# Side-chain changes in a nanobody against a bacterial DUF1844 protein

The starting design was a nanobody modelled with all three CDR loops against a bacterial DUF1844 domain-containing protein, covering a helical face, the N-terminal tail and a loop between helices. Every structure and every effect on binding described here came from computation, not from measurement.

Target sequence: MTDQPTTIDFSTFIFSLGSSALIYLGATPNPQTQKMEKNLDAARQNIEILDLLKEKTKGNLTEDEQKLMDNLLHSLRMNYVEAKNKEETKK

Starting nanobody, numbered sequentially along the chain: QVQLQESGGGLVQAGGSLRLSCTTSGFIEFIHALSWFRQAPGEEREFVGAIRVLRSTTDYADSVKGRFTISRDNAKNTFYLQMNSLKTEDTAVYYCAALLTPFLFPSRPEEYQYWGQGTQVTVSS

A model of the two together, with the target as the first chain:
């Protein structure tokens, strides 16, 4: 059993951004506080950061990195649209 | 929400083998690590082993190293605990858990907010 932290590389970096966006979407609780911390503006900002990183790293990602980036962005965009729609129907 | 469901528990004699399964659903692309924990009556939850998704790297508690193996099947969204050379002290309720945050420690149960309901493993002498 090891208490060592995860090695920092590009995949873990974008994983952490995706995790933060999912928390801000109100889709999963913050693991440190165990509370839902919904903030759709912050979620959108994290998604935009991932989009920027995808653009700036074009042609420089491994196959696994590219697949992870695409999967995270696809899922986050879908969840963002759903969360935004629920907010609008509440009114 | 991540949902986790264990299966495969049961009664087995010492020296025998058993394979547990944990099926995952919901936000599976955000899962960084999948872990097995166990809890005997009157004890705290004990780390058994984990697999980190990105590189499929595994780590195990010393008490189960060489006897237990974690694997996963991405097509079925399922991960497994293969338990060999079982001992009576392995008797416990076994839980799977999901960790979505890559910088937290997979061996610490307090880091997890997604847990299965547990499956009983009983090892008789």
């Amino acid at each position: 059993m090891t208490d060592q932290p995860t090695t920092i590389d590009f995949s873990t970096f974008i994983f952490s951004l995706g995790s933060s966006a999912l928390i801000y979407l109100g889709a999963t609780p913050n693991p440190q506080t165990q509370k839902m911390e919904k903030n759709l503006d912050a979620a959108r900002q994290n998604i935009e950061i991932l989009d920027l990183l995808k653009e700036k790293t074009k042609g420089n990602l491994t196959e696994d990195e590219q697949k992870l980036m695409d999967n995270l962005l696809h899922s986050l965009r879908m969840n963002y649209v759903e969360a935004k729609n629920k907010e609008e129907t509440k009114k | 929400q991540v949902q986790l469901q264990e299966s495969g528990g049961g009664l087995v004699q010492a020296g025998g083998s058993l394979r547990l399964s944990c099926t995952t659903s919901g936000f599976i692309e955000f899962i960084h690590a999948l872990s097995w924990f166990r809890q005997a009556p009157g004890e705290e939850r004990e780390f058994v082993g984990a697999i980190r998704v990105l590189r499929s790297t595994t780590d195990y508690a010393d008490s189960v190293k060489g006897r237990f193996t974690i694997s996963r099947d991405n097509a079925k969204n399922t991960f497994y605990l293969q338990m060999n050379s079982l001992k009576t002290e392995d008797t416990a309720v076994y839980y799977c858990a999901a960790l979505l945050t890559p910088f937290l420690f997979p061996s610490r149960p307090e880091e997890y907010q997604y847990w299965g309901q547990g499956t009983q493993v009983t090892v008789s002498s």

In CDR1, Phe27 and Phe30 lay against target Leu22, while Arg55 in CDR2 formed a salt bridge with target Asp9. CDR3 stretched from Asp3 in the target's tail, across the helix bearing Phe15 and Ser19, to the loop around Pro31.

## Pro102Gly

The first variant put glycine in place of CDR3 Pro102, which rested on target Thr12, Phe15 and Ser16 and hydrogen-bonded through its backbone to Thr6. The result was a predicted loss. The variant could not be placed reliably, but glycine plausibly gave up both packing surface and loop stiffness.

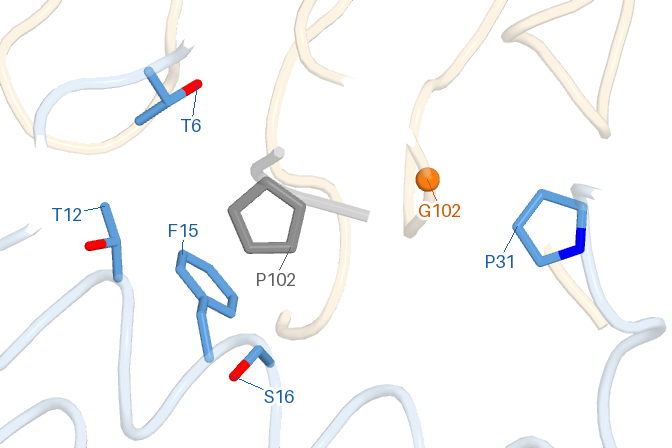
Pro102Gly overlaid on the earlier pose near target Thr12, Phe15 and Ser16, with the old side chain gray, the new residue orange and target residues blue. Dashes in these pictures mark polar contacts in a single prediction; the text goes by what most predictions agree on, which may be fewer bonds.

## Tyr114His

Tyr114 in CDR3, a hydrogen-bond partner of target Thr28, became histidine. A predicted gain made this variant the current lead. His114 kept the bond and also packed against Thr28, suggesting that the smaller ring fitted more closely. Elsewhere, binder Thr101 gained a hydrogen bond to target Ser19.

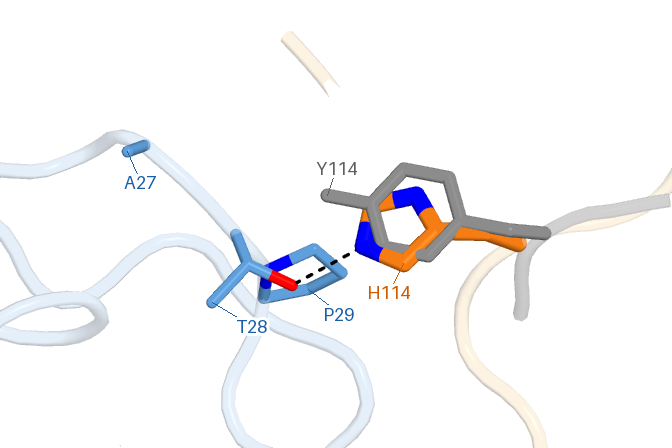
Tyr114His beside target Ala27, Thr28 and Pro29.

## Phe103Leu

Leucine replaced CDR3 Phe103, whose ring lay on target Ile8, Thr12 and Ser16. This brought a predicted loss against the current lead. No dependable pose emerged, so contacts could not explain it.

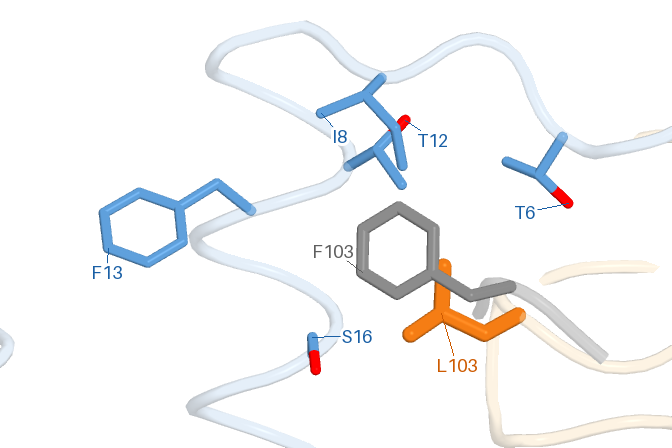
Phe103Leu near target Ile8, Thr12 and Ser16.

## His32Phe and Pro106Val

Phenylalanine replaced CDR1 His32, and valine replaced CDR3 Pro106. In the current lead, the histidine only grazed target Thr12 and Phe15, and the proline hardly reached Gln4. The pair produced a large predicted gain and was carried forward.

Phe32 packed against target Thr6 and Phe15, and the Val106 backbone hydrogen-bonded to target Asp3. A more hydrophobic ring and a backbone freed from proline could both have helped, but neither change was tested alone. Binder Asp59 also engaged target Asp3 and Gln4, while binder Phe103 left the helix.

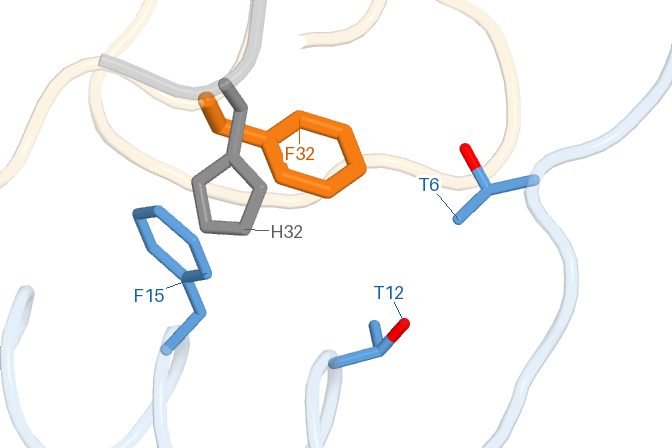
His32Phe among target Thr6, Thr12 and Phe15.

## Phe103Gln

Binder Phe103, now lying against target Pro31 and Gln32 with its backbone bonded to Thr6, was changed to glutamine. The variant showed a predicted gain and became the current lead.

Gln103 kept only the backbone bond, so no new contact explained the gain. Once this position had left the helix, a polar side chain may have suited it better. Leucine had been tried in a different setting, where the ring still lay on the helix.

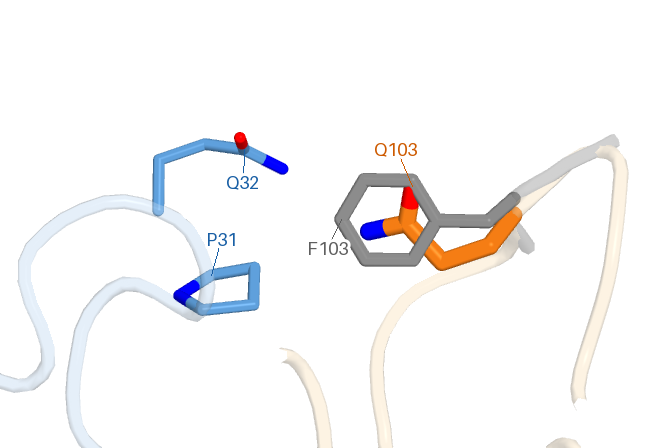
Phe103Gln beside target Pro31 and Gln32.

## Leu104Ile

Leu104 in CDR3, which touched target Pro5 and made backbone hydrogen bonds with Thr6, was swapped for its isomer isoleucine. Predicted binding was essentially unchanged, and the current lead kept leucine. Ile104 made the same contacts, probably because the backbone did much of the work and either side chain could cover Pro5.

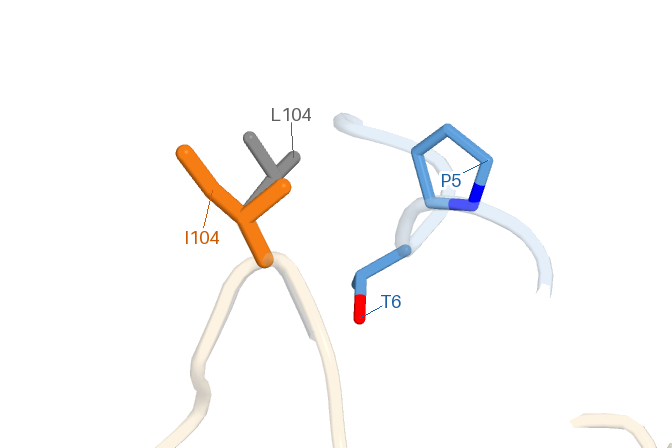
Leu104Ile next to target Pro5 and Thr6.

## Glu29Leu

In CDR1, leucine replaced Glu29, which leaned on target Ser75 and hydrogen-bonded to it. A large predicted loss followed. Leu29 touched target Asn71 instead, and some CDR3 contacts also disappeared. A leucine side chain cannot accept a hydrogen bond, so the change likely removed a polar anchor.

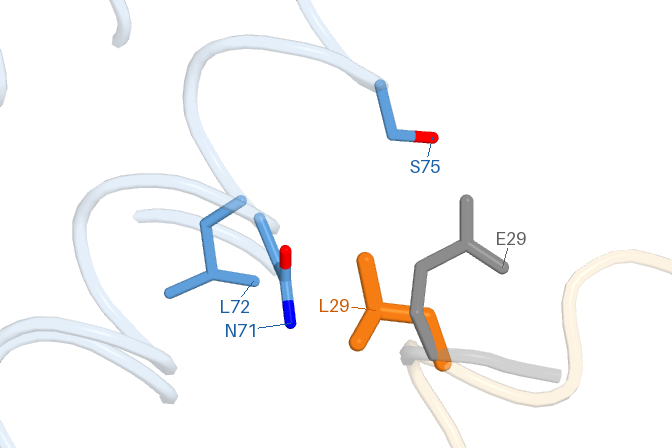
Glu29Leu near target Asn71, Leu72 and Ser75.

## Pro102Ser

Serine was tried at binder Pro102, still seated on target Thr12, Phe15 and Ser16. The change registered as a predicted loss. Ser102 retained only the Ser16 contact, and neighbouring Thr101 lost its bond to target Ser19. As with glycine, the missing ring probably meant poorer packing and a looser loop.

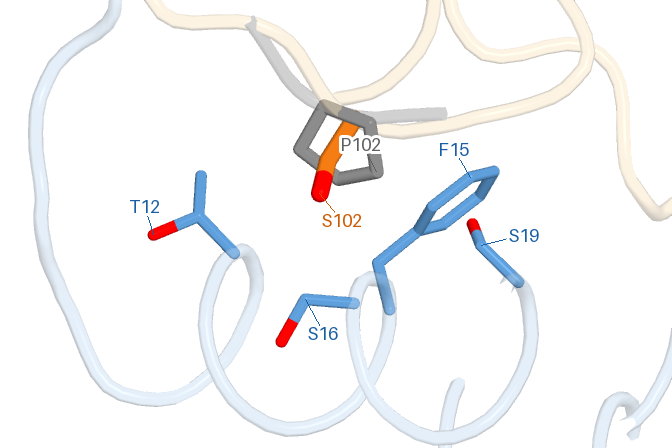
Pro102Ser with target Thr12, Phe15, Ser16 and Ser19.

## Gln113Asp

Gln113 in CDR3 was changed to aspartate. The glutamine had packed against target Pro29 and Pro31 and hydrogen-bonded to the Pro29 backbone. The outcome was a predicted loss. Asp113 merely brushed target Pro31 and Gln34, plausibly because it is shorter and has no side-chain donor for a backbone carbonyl.

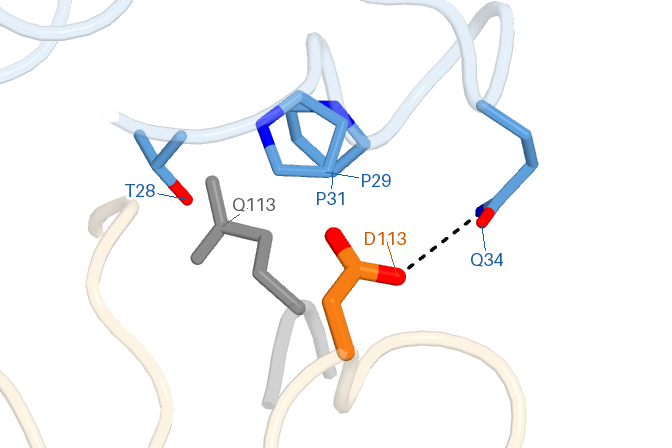
Gln113Asp near target Pro29, Pro31 and Gln34.

## Phe30Asp and Phe32Leu

Aspartate replaced binder Phe30, which nestled among target Gly18, Leu22, Leu72, Ser75 and Leu76, and leucine replaced binder Phe32, which touched target Thr6 and Phe15. Together they caused a large predicted loss.

The nanobody adopted a different pose, with Asp30 against target Lys84 and near the like-charged Glu88, and Leu32 against target Arg44 and Tyr80. Burying a charge in the original hydrophobic patch would probably have been costly, although the two changes were not separated.

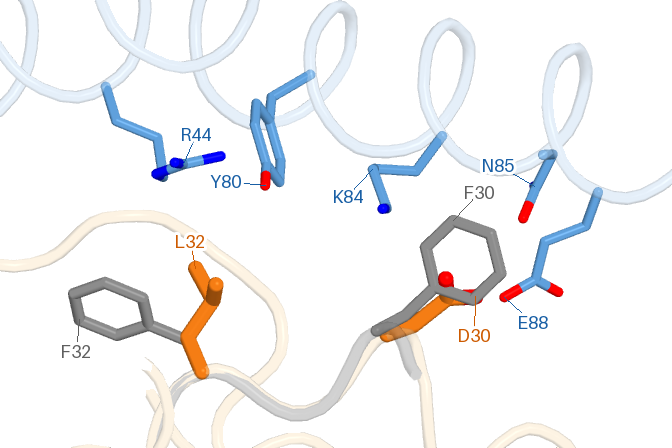
Phe30Asp and Phe32Leu, with the old binder overlaid on the new pose, near target Arg44, Tyr80, Lys84 and Glu88.

## Thr101Asn

Thr101 in CDR3, which hydrogen-bonded to target Ser19 and packed against it and Pro31, became asparagine. The predicted loss was large. Asn101 only skimmed target Ser16 and Ser19, and CDR2 lost some contacts with the tail. Polarity alone seemed insufficient here: threonine offers a hydroxyl and a methyl close to the backbone, an arrangement asparagine cannot copy.

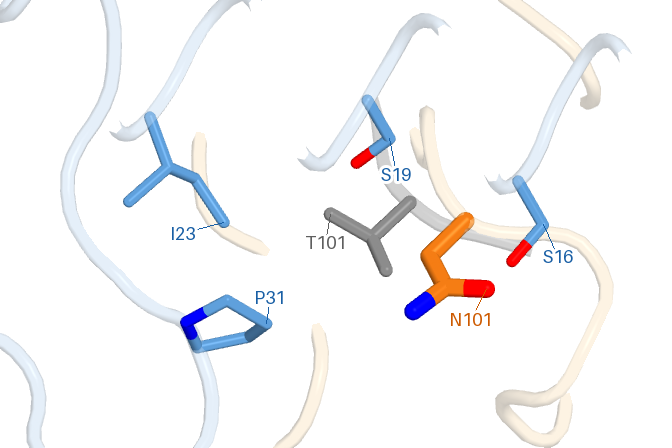
Thr101Asn among target Ser16, Ser19, Ile23 and Pro31.

## Phe105Pro

Proline took the place of CDR3 Phe105, which lay along target Asp3, Gln4 and Pro5. This variant suffered a large predicted loss. Pro105 reached only Asp3, and binder Arg52 and Asp59 shed tail contacts. The broad aromatic ring may have held the tail where CDR2 could meet it.

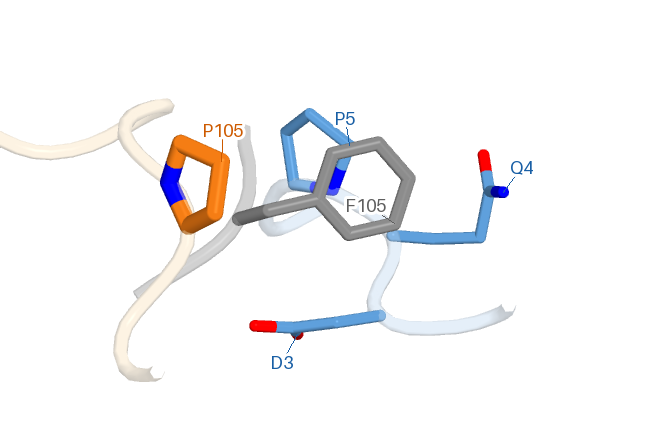
Phe105Pro alongside target Asp3, Gln4 and Pro5.

## Pro102Trp and Leu104Ser

Binder Pro102, on target Thr12, Phe15 and Ser16, became tryptophan, while binder Leu104, on target Pro5, became serine. The combination led to a large predicted loss.

Trp102 touched target Thr6, Ile8, Thr12 and Ser16 but missed Phe15. Ser104 kept its backbone bonds to target Thr6 but no longer covered Pro5. Either change could have been responsible, and the tryptophan's wider reach apparently did not compensate.

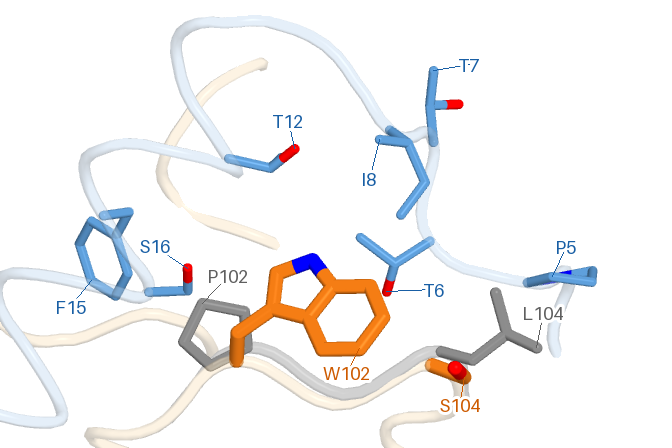
Pro102Trp and Leu104Ser with target Pro5, Thr6, Ile8, Thr12, Phe15 and Ser16.

## Arg52Leu

Arg52 in CDR2, hydrogen-bonded to target Thr6 and the Gln4 backbone, was replaced by leucine. The calculation returned a predicted loss. Leu52 still touched Thr6 but made neither bond, and binder Asp59 and Val106 lost their own bonds to the tail. Arginine's long, hydrogen-donating side chain likely supported this network.

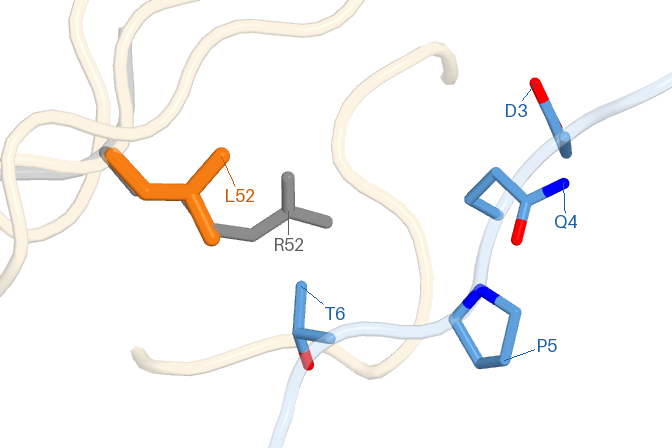
Arg52Leu beside target Asp3, Gln4, Pro5 and Thr6.

## Ser107Lys

Lysine replaced CDR3 Ser107, which held target Asp3 through both backbone and side-chain hydrogen bonds. Although this placed a positive charge near an acid, it gave a large predicted loss. Lys107 touched Asp3 with neither hydrogen bonds nor a salt bridge, suggesting that a short hydroxyl suited this close approach better than a long, charged chain.

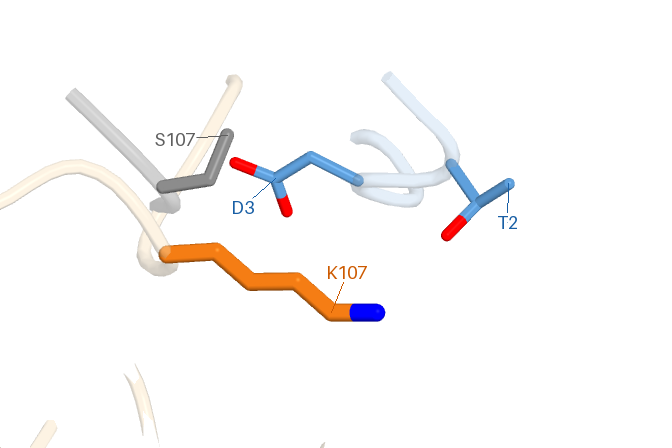
Ser107Lys next to target Thr2 and Asp3.

## Thr101Val and Phe105Asn

Valine replaced binder Thr101, the partner of target Ser19 and Pro31, and asparagine replaced binder Phe105, which spanned target Asp3 to Pro5. A large predicted loss resulted.

Lacking a hydroxyl, Val101 kept only the Pro31 contact. Asn105 found no lasting partner, and binder Arg52 lost its hydrogen bonds to the tail. Earlier variants at both positions suggested that each change could have contributed.

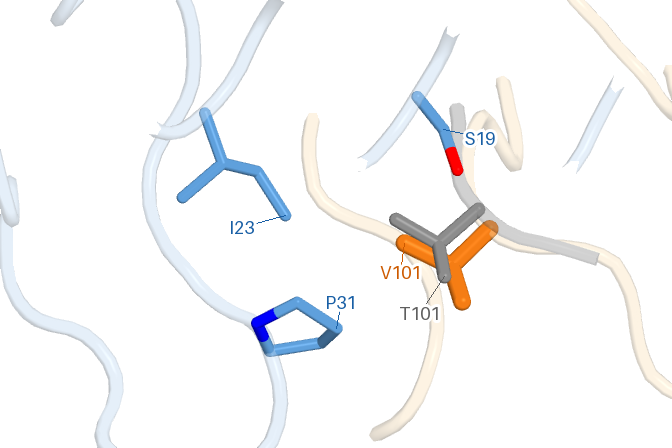
Thr101Val near target Ser19, Ile23 and Pro31.

## The design with His32Phe, Phe103Gln, Pro106Val and Tyr114His

The best design overall carried these four changes. It showed a large predicted gain over the start, and its interface was modelled with confidence.

Final nanobody: QVQLQESGGGLVQAGGSLRLSCTTSGFIEFIFALSWFRQAPGEEREFVGAIRVLRSTTDYADSVKGRFTISRDNAKNTFYLQMNSLKTEDTAVYYCAALLTPQLFVSRPEEYQHWGQGTQVTVSS

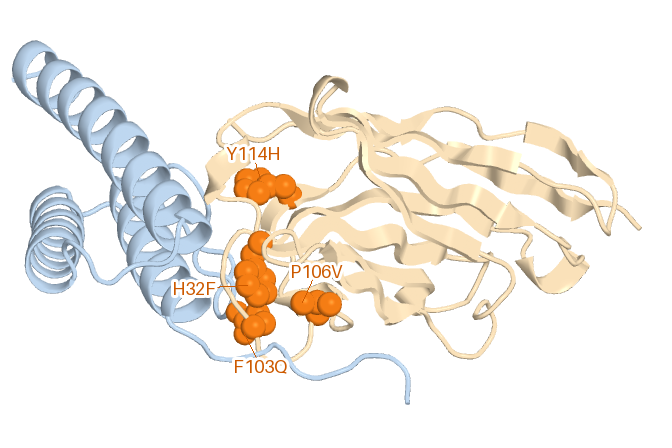
The whole final complex, with the target pale blue, the binder pale orange and side chains that differ from the start as orange spheres.

## What this target wants from a binder

On the target's helices, the predictions favored hydrophobic rings bordered by well-placed polar groups. Binder Phe30 covered the leucine-rich patch, and Pro102 and Phe32 met target Phe15, although Phe32 was introduced only together with Val106. Binder Glu29 and Thr101 supplied hydrogen bonds to target Ser75 and Ser19.

Along the tail, the predictions favored a binder with a long hydrogen-bond donor at 52, leucine or isoleucine at 104, an aromatic ring at 105 and a small hydroxyl at 107, with the CDR3 backbone bonding to target Asp3 and Thr6. At the target's Thr28 to Pro31 loop, they favored binder Gln113 and His114. Glutamine was also preferred at binder position 103 once it had left the helix.

The changes to avoid, according to these predictions, were replacing the binder's Pro102, removing its packed aromatic rings at 30, 32 and 105, and trading its hydrogen-bonding side chains for ones that lacked the reach or chemistry to keep the bond.